# Designing a nanobody against a HicB-like antitoxin

The target is a bacterial HicB-like antitoxin domain-containing protein.

Target sequence: MSDYQFTVVIEPDEEGFHAYVPALPGCHTFGATVEEARTNIIEAMELHIESMKEDGESVPVEREPVFITRLSVPLAV

Starting nanobody, numbered sequentially along the chain: EVQLVESGGGLVQPGGSLTLSCAASGFTVSDYEMAWYRQAPGKKRELVAYILISGKTRYMKSVKGRFTISRDNAKNSVYLQMNSLRAEDTAVYYCAAWDEVRKKLYWGQGTLVTVSS

A model of the two together, with the target as the first chain:
């Protein structure tokens, strides 16, 4: 296991996109585009995880990927 | 209402120092992950440093050892001490607050730092 894998959420923000890592509370970033936010959150995760290791904290392991989907809900109108 | 007001920007020579301040209202700075971002002319906004709720600090490699983020809970403020400034540090600097519960970033209006001989 040479790399950590984490779920990242990237959402629109007023001036671009924010990104955060559910398994790493406080780990977040911003980018003007989705691709920029993706690149930036990788850097933020590296710094966050490195700091956790320096403090002797266990780094969370996501054993299964988070599944996210869209479902239709029938509405009367 | 959440508000962030940056101050302390200005013109400084290479190798100089400058302290940026961010006064917060509408929330307590120690309850949020606080950050400094910067945007150079013609460039995209980038993270510079952040301070976690625990008080731990993290820095981009380009500023580590030169910049220090800190928090003063009594003044409800966050600071960025910038030392050994370089021309590439020229940017508008933004204070930001990350609301972990609502998953929302709040921004200040920015303060300009110009590093020039």
């Amino acid at each position: 296991m040479s790399d950590y894998q984490f779920t990242v959420v990237i959402e629109p923000d007023e001036e671009g996109f924010h990104a955060y890592v559910p398994a790493l509370p406080g780990c977040h970033t911003f980018g003007a585009t989705v691709e920029e936010a993706r690149t930036n959150i990788i850097e933020a995760m590296e710094l966050h995880i490195e700091s956790m290791k320096e403090d002797g904290e266990s780094v969370p392991v996501e054993r299964e990927p988070v599944f996210i989907t869209r479902l239709s809900v029938p509405l009367a109108v | 209402e959440v508000q962030l007001v940056e101050s302390g920007g200005g013109l400084v020579q290479p190798g100089g120092s400058l302290t940026l301040s961010c006064a917060a209202s509408g929330f307590t700075v120690s309850d949020y992950e606080m950050a400094w971002y910067r945007q150079a002319p013609g460039k995209k906004r980038e993270l510079v440093a952040y301070i976690l709720i625990s008080g731990k600090t993290r820095y981009m490699k380009s500023v580590k050892g030169r910049f220090t983020i800190s928090r003063d809970n009594a003044k409800n403020s966050v600071y960025l001490q910038m030392n050994s400034l370089r021309a590439e540090d020229t940017a508008v600097y933004y204070c930001a607050a990350w609301d972990e519960v609502r998953k929302k970033l709040y921004w200040g209006q920015g303060t300009l730092v110009t590093v020039s001989s």

All structures and effects described here are model predictions, untested by experiment.

## The binding loops

Q: In the starting nanobody, our first baseline, Glu33 touches target Gly26, while Glu100 touches target Pro25 and hydrogen-bonds to the Gly26 backbone. What happens with Glu33 to Asn and Glu100 to Ile?

A: The pair is predicted to impair binding and is dropped. Isoleucine's side chain cannot hydrogen-bond, which may contribute, but no reliable complex emerges to confirm this.

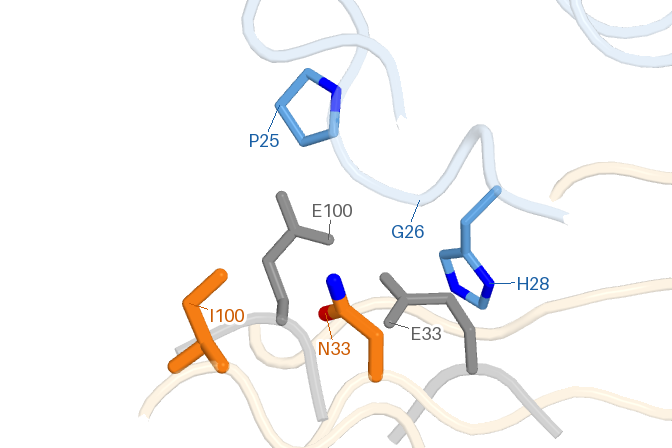
Glu33 to Asn and Glu100 to Ile near target Pro25, Gly26 and His28, with old side chains gray, new ones orange and target residues blue. These views use one predicted model apiece and draw its polar contacts as dashes; the text goes by what most predictions agree on, which may be fewer bonds.

Q: Binder Arg58 lies against target Leu47 and His48 and hydrogen-bonds to Ser51. Binder Lys103 touches target Tyr20 and makes a backbone hydrogen bond to His18. How do Arg58 to Asp and Lys103 to Gly fare?

A: Predicted affinity decreases sharply, so the baseline stays. Aspartate may be too short and too negative for this acidic target's helix, and glycine may loosen CDR3.

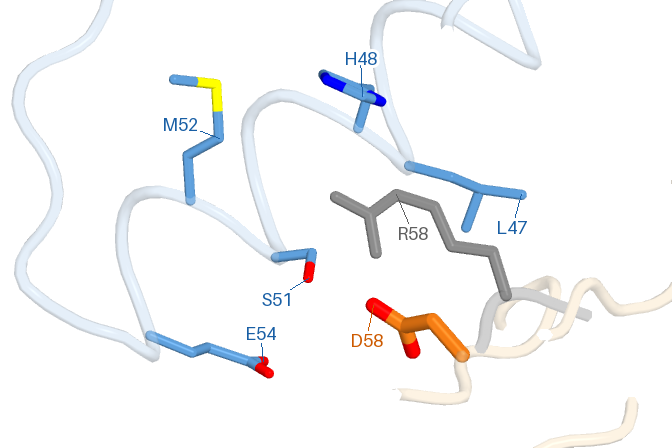
Arg58 to Asp beside target Leu47, His48 and Ser51.

Q: Binder Leu52 and Glu100 both meet target Gly26, and binder Lys103 meets target His18 and Tyr20. What follows from Leu52 to Phe, Glu100 to Tyr and Lys103 to Leu?

A: This variant is inferior by the score and is set aside. Its placement is uncertain, so crowding by the new rings near target Gly26 is only a guess.

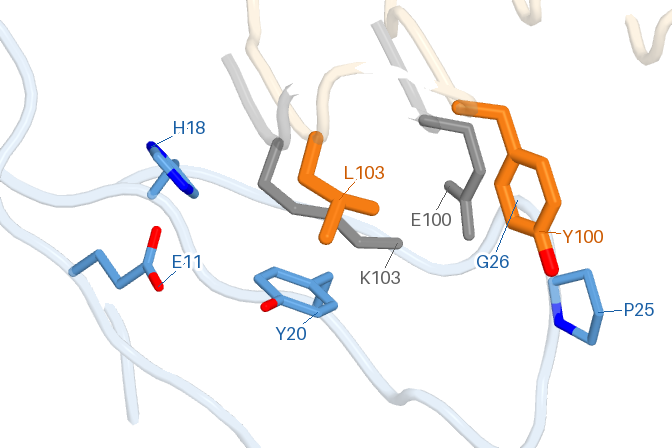
Lys103 to Leu and Glu100 to Tyr near target His18, Tyr20, Pro25 and Gly26.

Q: Binder Trp98 rests against target His18, Tyr20 and His28, and binder Glu33 against target Gly26. What do Glu33 to Asp and Trp98 to Leu do?

A: Together they are predicted to be damaging, and neither is kept. Both side chains shrink and may no longer reach their partners.

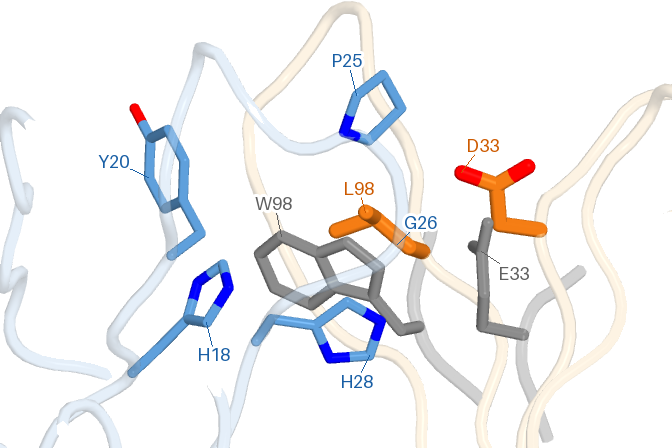
Trp98 to Leu and Glu33 to Asp with target His18, Tyr20, Gly26 and His28.

Q: Binder Lys103 contacts target His18 and Tyr20, and binder Leu105 leans on target Phe30. What is the effect of Lys103 to Pro with Leu105 to Glu?

A: Predicted affinity decreases, leaving the baseline in place. Proline could reshape the loop, or glutamate could sit poorly against the nonpolar Phe30; this variant alone cannot tell us which.

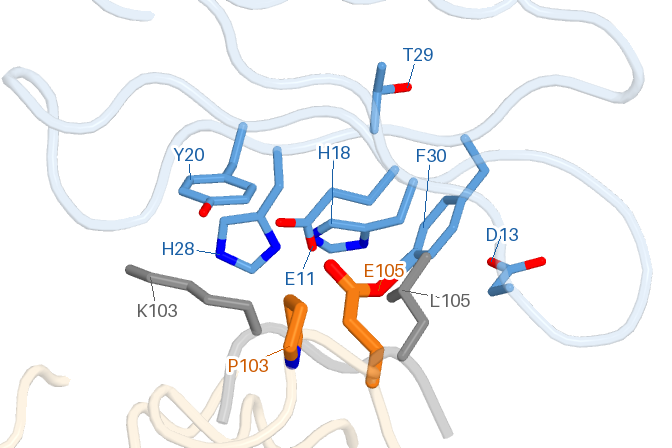
Leu105 to Glu and Lys103 to Pro near target Asp13, His18, Tyr20 and Phe30.

Q: What if that same neighbor of target Phe30 changes alone, as binder Leu105 to Phe?

A: The mutation is predicted to be tolerated, with no clear gain, and is not adopted. Phe105 touches target His18, His28, Thr29 and Phe30 and makes a backbone hydrogen bond to Asp13. Losses elsewhere may offset this: binder Arg45 leaves target Phe30, and binder Glu100 loses its hydrogen bond to target Gly26.

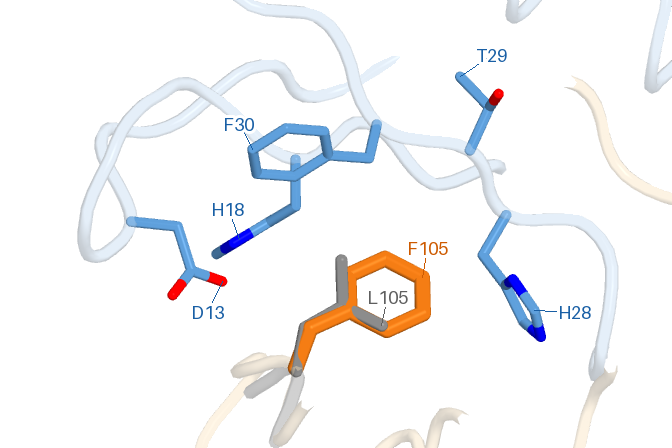
Leu105 to Phe among target Asp13, His18, His28, Thr29 and Phe30.

## The target's strands and neighboring helix

Q: Binder Arg58 meets the target helix at Leu47, His48 and Ser51, while binder Trp98 covers the target strands at His18, Tyr20 and His28. How does Arg58 to Ser with Trp98 to Leu compare?

A: It is far inferior by the score and is discarded. Smaller side chains plausibly weaken both patches at once, although the complex cannot be modelled with confidence.

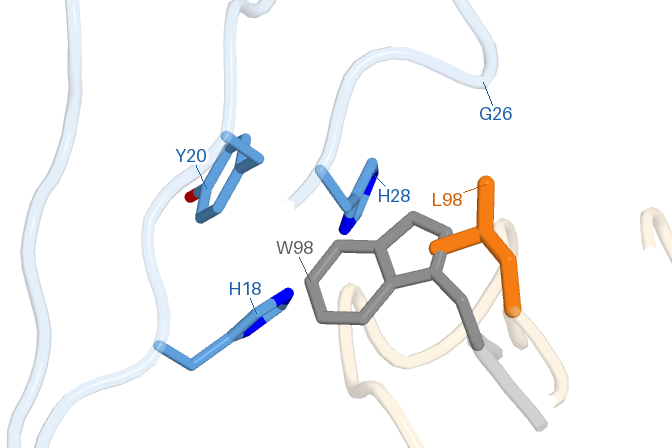
Trp98 to Leu near target His18, Tyr20, Gly26 and His28.

Q: And binder Trp98 to Leu alone, facing those same target rings?

A: This is predicted to impair binding, so Trp98 stays. Leucine probably cannot replace the broad, flat indole against histidine and tyrosine. The drop is smaller than in the previous variant, suggesting that Ser58 carries its own cost.

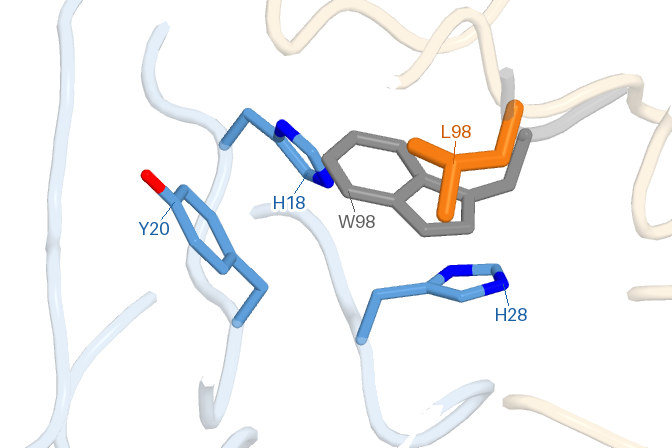
Trp98 to Leu facing target His18, Tyr20 and His28.

Q: Binder Lys56 forms a salt bridge with target Asp55, and binder Tyr59 only grazes target Leu47. What comes of Lys56 to Arg and Tyr59 to Trp?

A: Predicted affinity is essentially unchanged, and the baseline stands. Arg56 pairs with target Asp55 and Glu57, Trp59 remains peripheral, and binder Leu105 gains a backbone hydrogen bond to target Asp13. Either positive residue seems to serve at position 56, and extra contacts need not bring a gain.

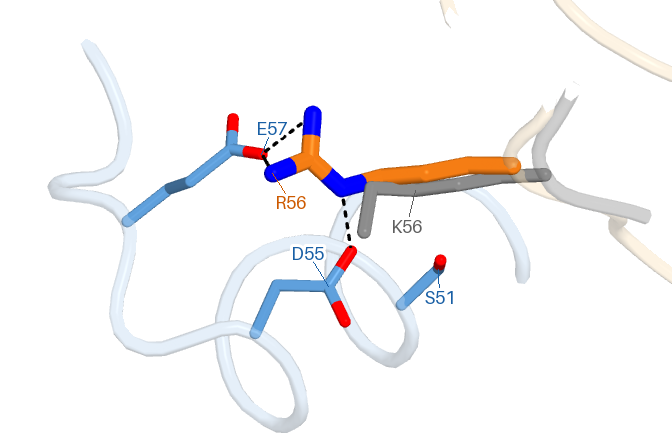
Lys56 to Arg beside target Ser51, Asp55 and Glu57.

## CDR3 along the strands and loops

Q: Binder Trp98 and Lys103 share target His18 and Tyr20, while binder Glu100 meets target Pro25 and Gly26. What about Trp98 to Leu, Glu100 to Trp and Lys103 to Ser?

A: The combination is predicted to be damaging and is dropped. Leu98 is unfavorable by itself, so we learn only that the other mutations do not rescue it.

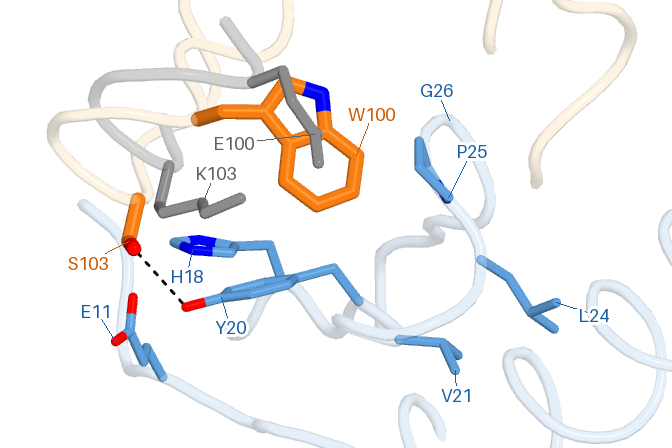
Lys103 to Ser and Glu100 to Trp near target His18, Tyr20, Pro25 and Gly26.

Q: Binder Lys103 touches target Tyr20 and has a backbone hydrogen bond to His18. What does Lys103 to Pro do alone?

A: It is predicted to improve binding and becomes the baseline. Pro103 gives up the hydrogen bond but nestles against target His18 and Tyr20. Binder Lys104 gains salt bridges to target Asp13 and Glu14, and binder Leu105 a backbone hydrogen bond to Asp13. Proline's rigidity probably holds the loop in a suitable shape. This also points to Glu105 as the liability in the earlier proline variant.

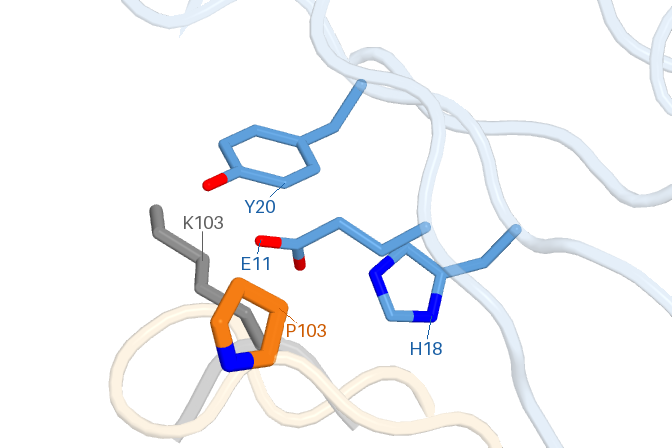
Lys103 to Pro with target Glu11, His18 and Tyr20.

Q: Binder Lys104 now pairs with target Asp13 and Glu14, and binder Leu105 sits against target His28 and Phe30. How do Lys104 to Arg and Leu105 to Gln fare?

A: Predicted affinity decreases steeply, and neither is kept. Arginine preserves the charge, so suspicion falls on polar glutamine at an aromatic patch, though the mutations are not tested separately.

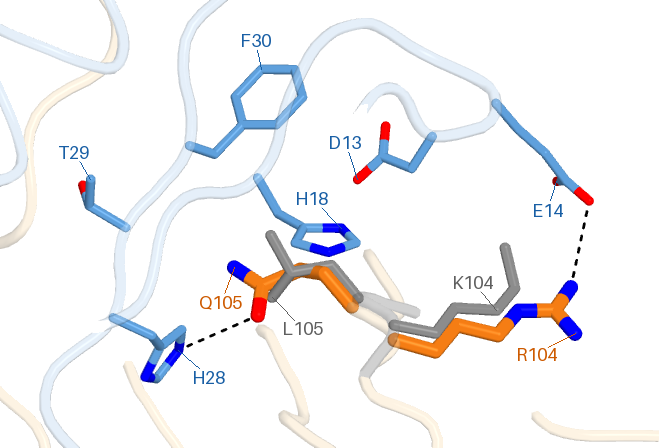
Leu105 to Gln and Lys104 to Arg near target Asp13, Glu14, His28 and Phe30.

Q: Binder Trp98, Pro103 and Leu105 together cover target His18, Tyr20, His28 and Phe30. What results from Trp98 to Leu, Pro103 to Lys and Leu105 to Lys?

A: The variant is predicted to be severely damaging, and the baseline holds. No dependable structure emerges, but it removes the favored tryptophan and proline, and a charge against target Phe30 may add to the cost.

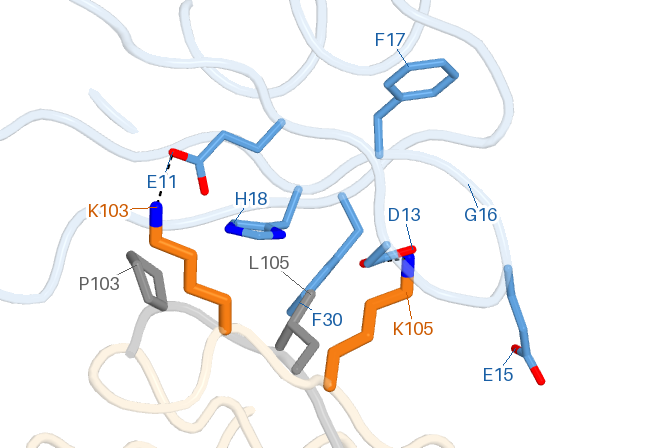
Leu105 to Lys and Pro103 to Lys near target Glu11, Asp13, His18 and Phe30.

## CDR1, CDR2 and the target helix

Q: In this baseline, binder Glu33 touches target Gly26, binder Arg58 hydrogen-bonds to target His48 and Ser51, and binder Tyr59 brushes target Leu47. What do Glu33 to Phe, Arg58 to Leu and Tyr59 to Asp bring?

A: They are predicted to be advantageous, and all enter the baseline. Phe33 covers target Pro25 and Gly26, Leu58 lies against target Leu47 and His48, and Asp59 stays marginal. Binder Tyr50 trades its hydrogen bond to target His48 for one to the His28 backbone and gains contact with Leu47. Binder Lys56 adds a hydrogen bond to target Ser51, while binder Tyr37 and Leu52 lose contact with target Phe30 and Gly26, respectively. Better nonpolar fit is a likely reason, but no single mutation can take the credit.

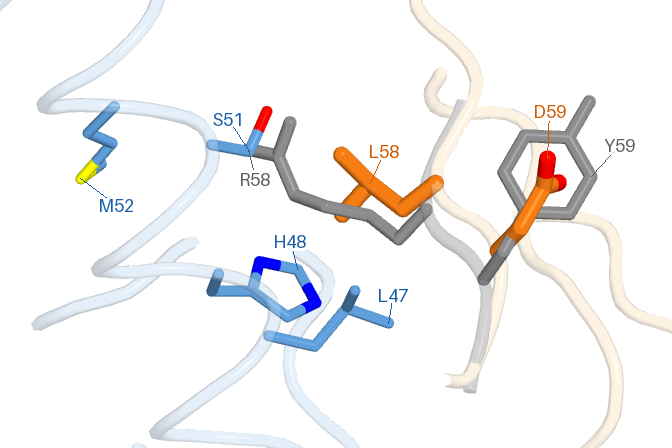
Arg58 to Leu and Tyr59 to Asp beside target Leu47, His48, Ser51 and Met52.

Q: Binder Lys56 hydrogen-bonds to target Ser51 and forms salt bridges with Asp55 and Glu57. What happens with Lys56 to Leu?

A: It is predicted to impair binding greatly, so lysine remains. Leucine's side chain can make none of these interactions, which suggests that this acidic site needs a positive partner.

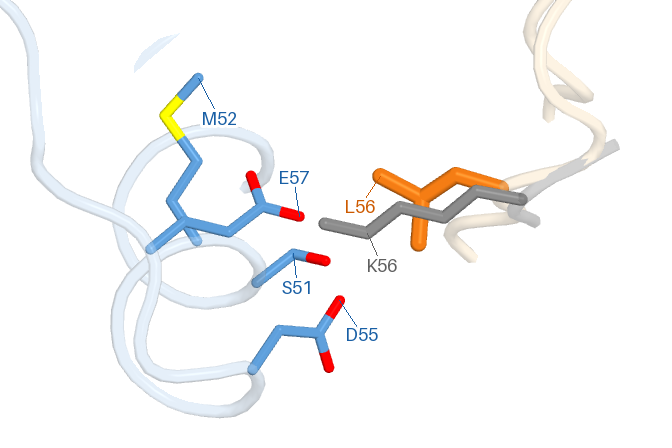
Lys56 to Leu, laid onto the baseline's pose, near target Ser51, Asp55 and Glu57.

Q: Binder Ile53 and Ser54 have no consistent contact with the target. What is the effect of Ile53 to Thr and Ser54 to Asp?

A: The variant is superior by the score, and both mutations are kept. Neither new residue steadily touches the target, and the only gain is renewed contact between binder Pro103 and target His18. The contacts do not explain this result.

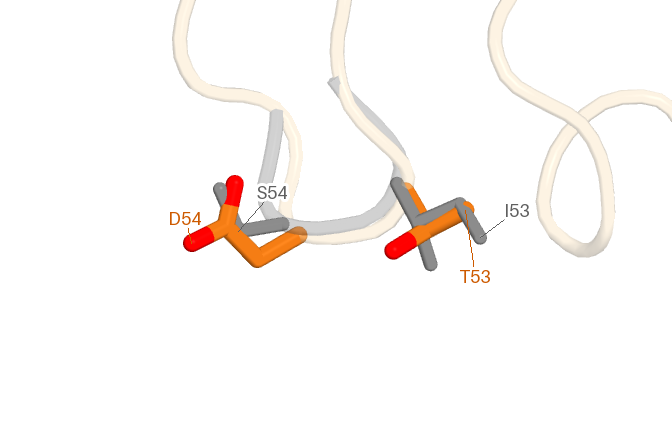
Ile53 to Thr and Ser54 to Asp, with no target residue close enough to draw.

## The whole interface

The best design carries Glu33 to Phe, Ile53 to Thr, Ser54 to Asp, Arg58 to Leu, Tyr59 to Asp and Lys103 to Pro. It is far superior to the start by the score, and its interface is predicted with moderate confidence.

Final sequence: EVQLVESGGGLVQPGGSLTLSCAASGFTVSDYFMAWYRQAPGKKRELVAYILTDGKTLDMKSVKGRFTISRDNAKNSVYLQMNSLRAEDTAVYYCAAWDEVRPKLYWGQGTLVTVSS

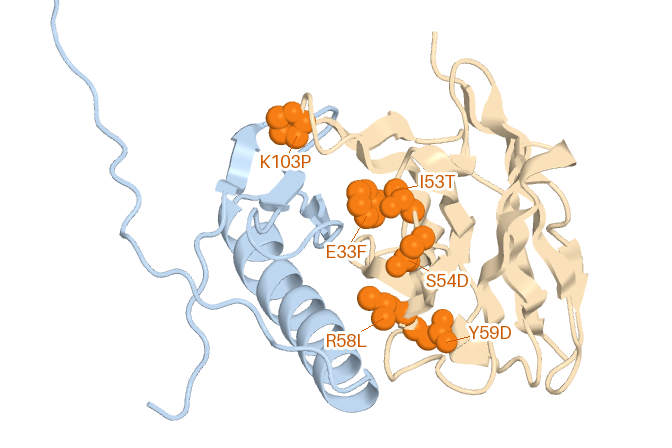
The final complex, with the target pale blue, the binder pale orange and side chains that differ from the start as orange spheres.

Over the target's strand residues His18, Tyr20, His28 and Phe30, the predictions favor broad nonpolar cover: binder Trp98, a rigid Pro103, and leucine or phenylalanine at 105. Binder Tyr37, Arg45, Tyr50 and Trp107 also meet this face but are never varied. Binder Phe33 at target Pro25 and Gly26, and binder Leu58 at target Leu47 and His48, are favored as part of a set with Asp59. Binder Thr53 and Asp54 are favored together, for unclear reasons.

At the target's acidic sites, the predictions favor positive partners: lysine or arginine at binder position 56 for target Asp55 and Glu57, and binder Lys104 for target Asp13 and Glu14. In the binder, they argue against leucine at 56 or 98, short polar residues at 58, and polar or charged residues at 105. Keeping Glu100 for its hydrogen bond to target Gly26 also looks prudent, though it is only ever replaced alongside other mutations.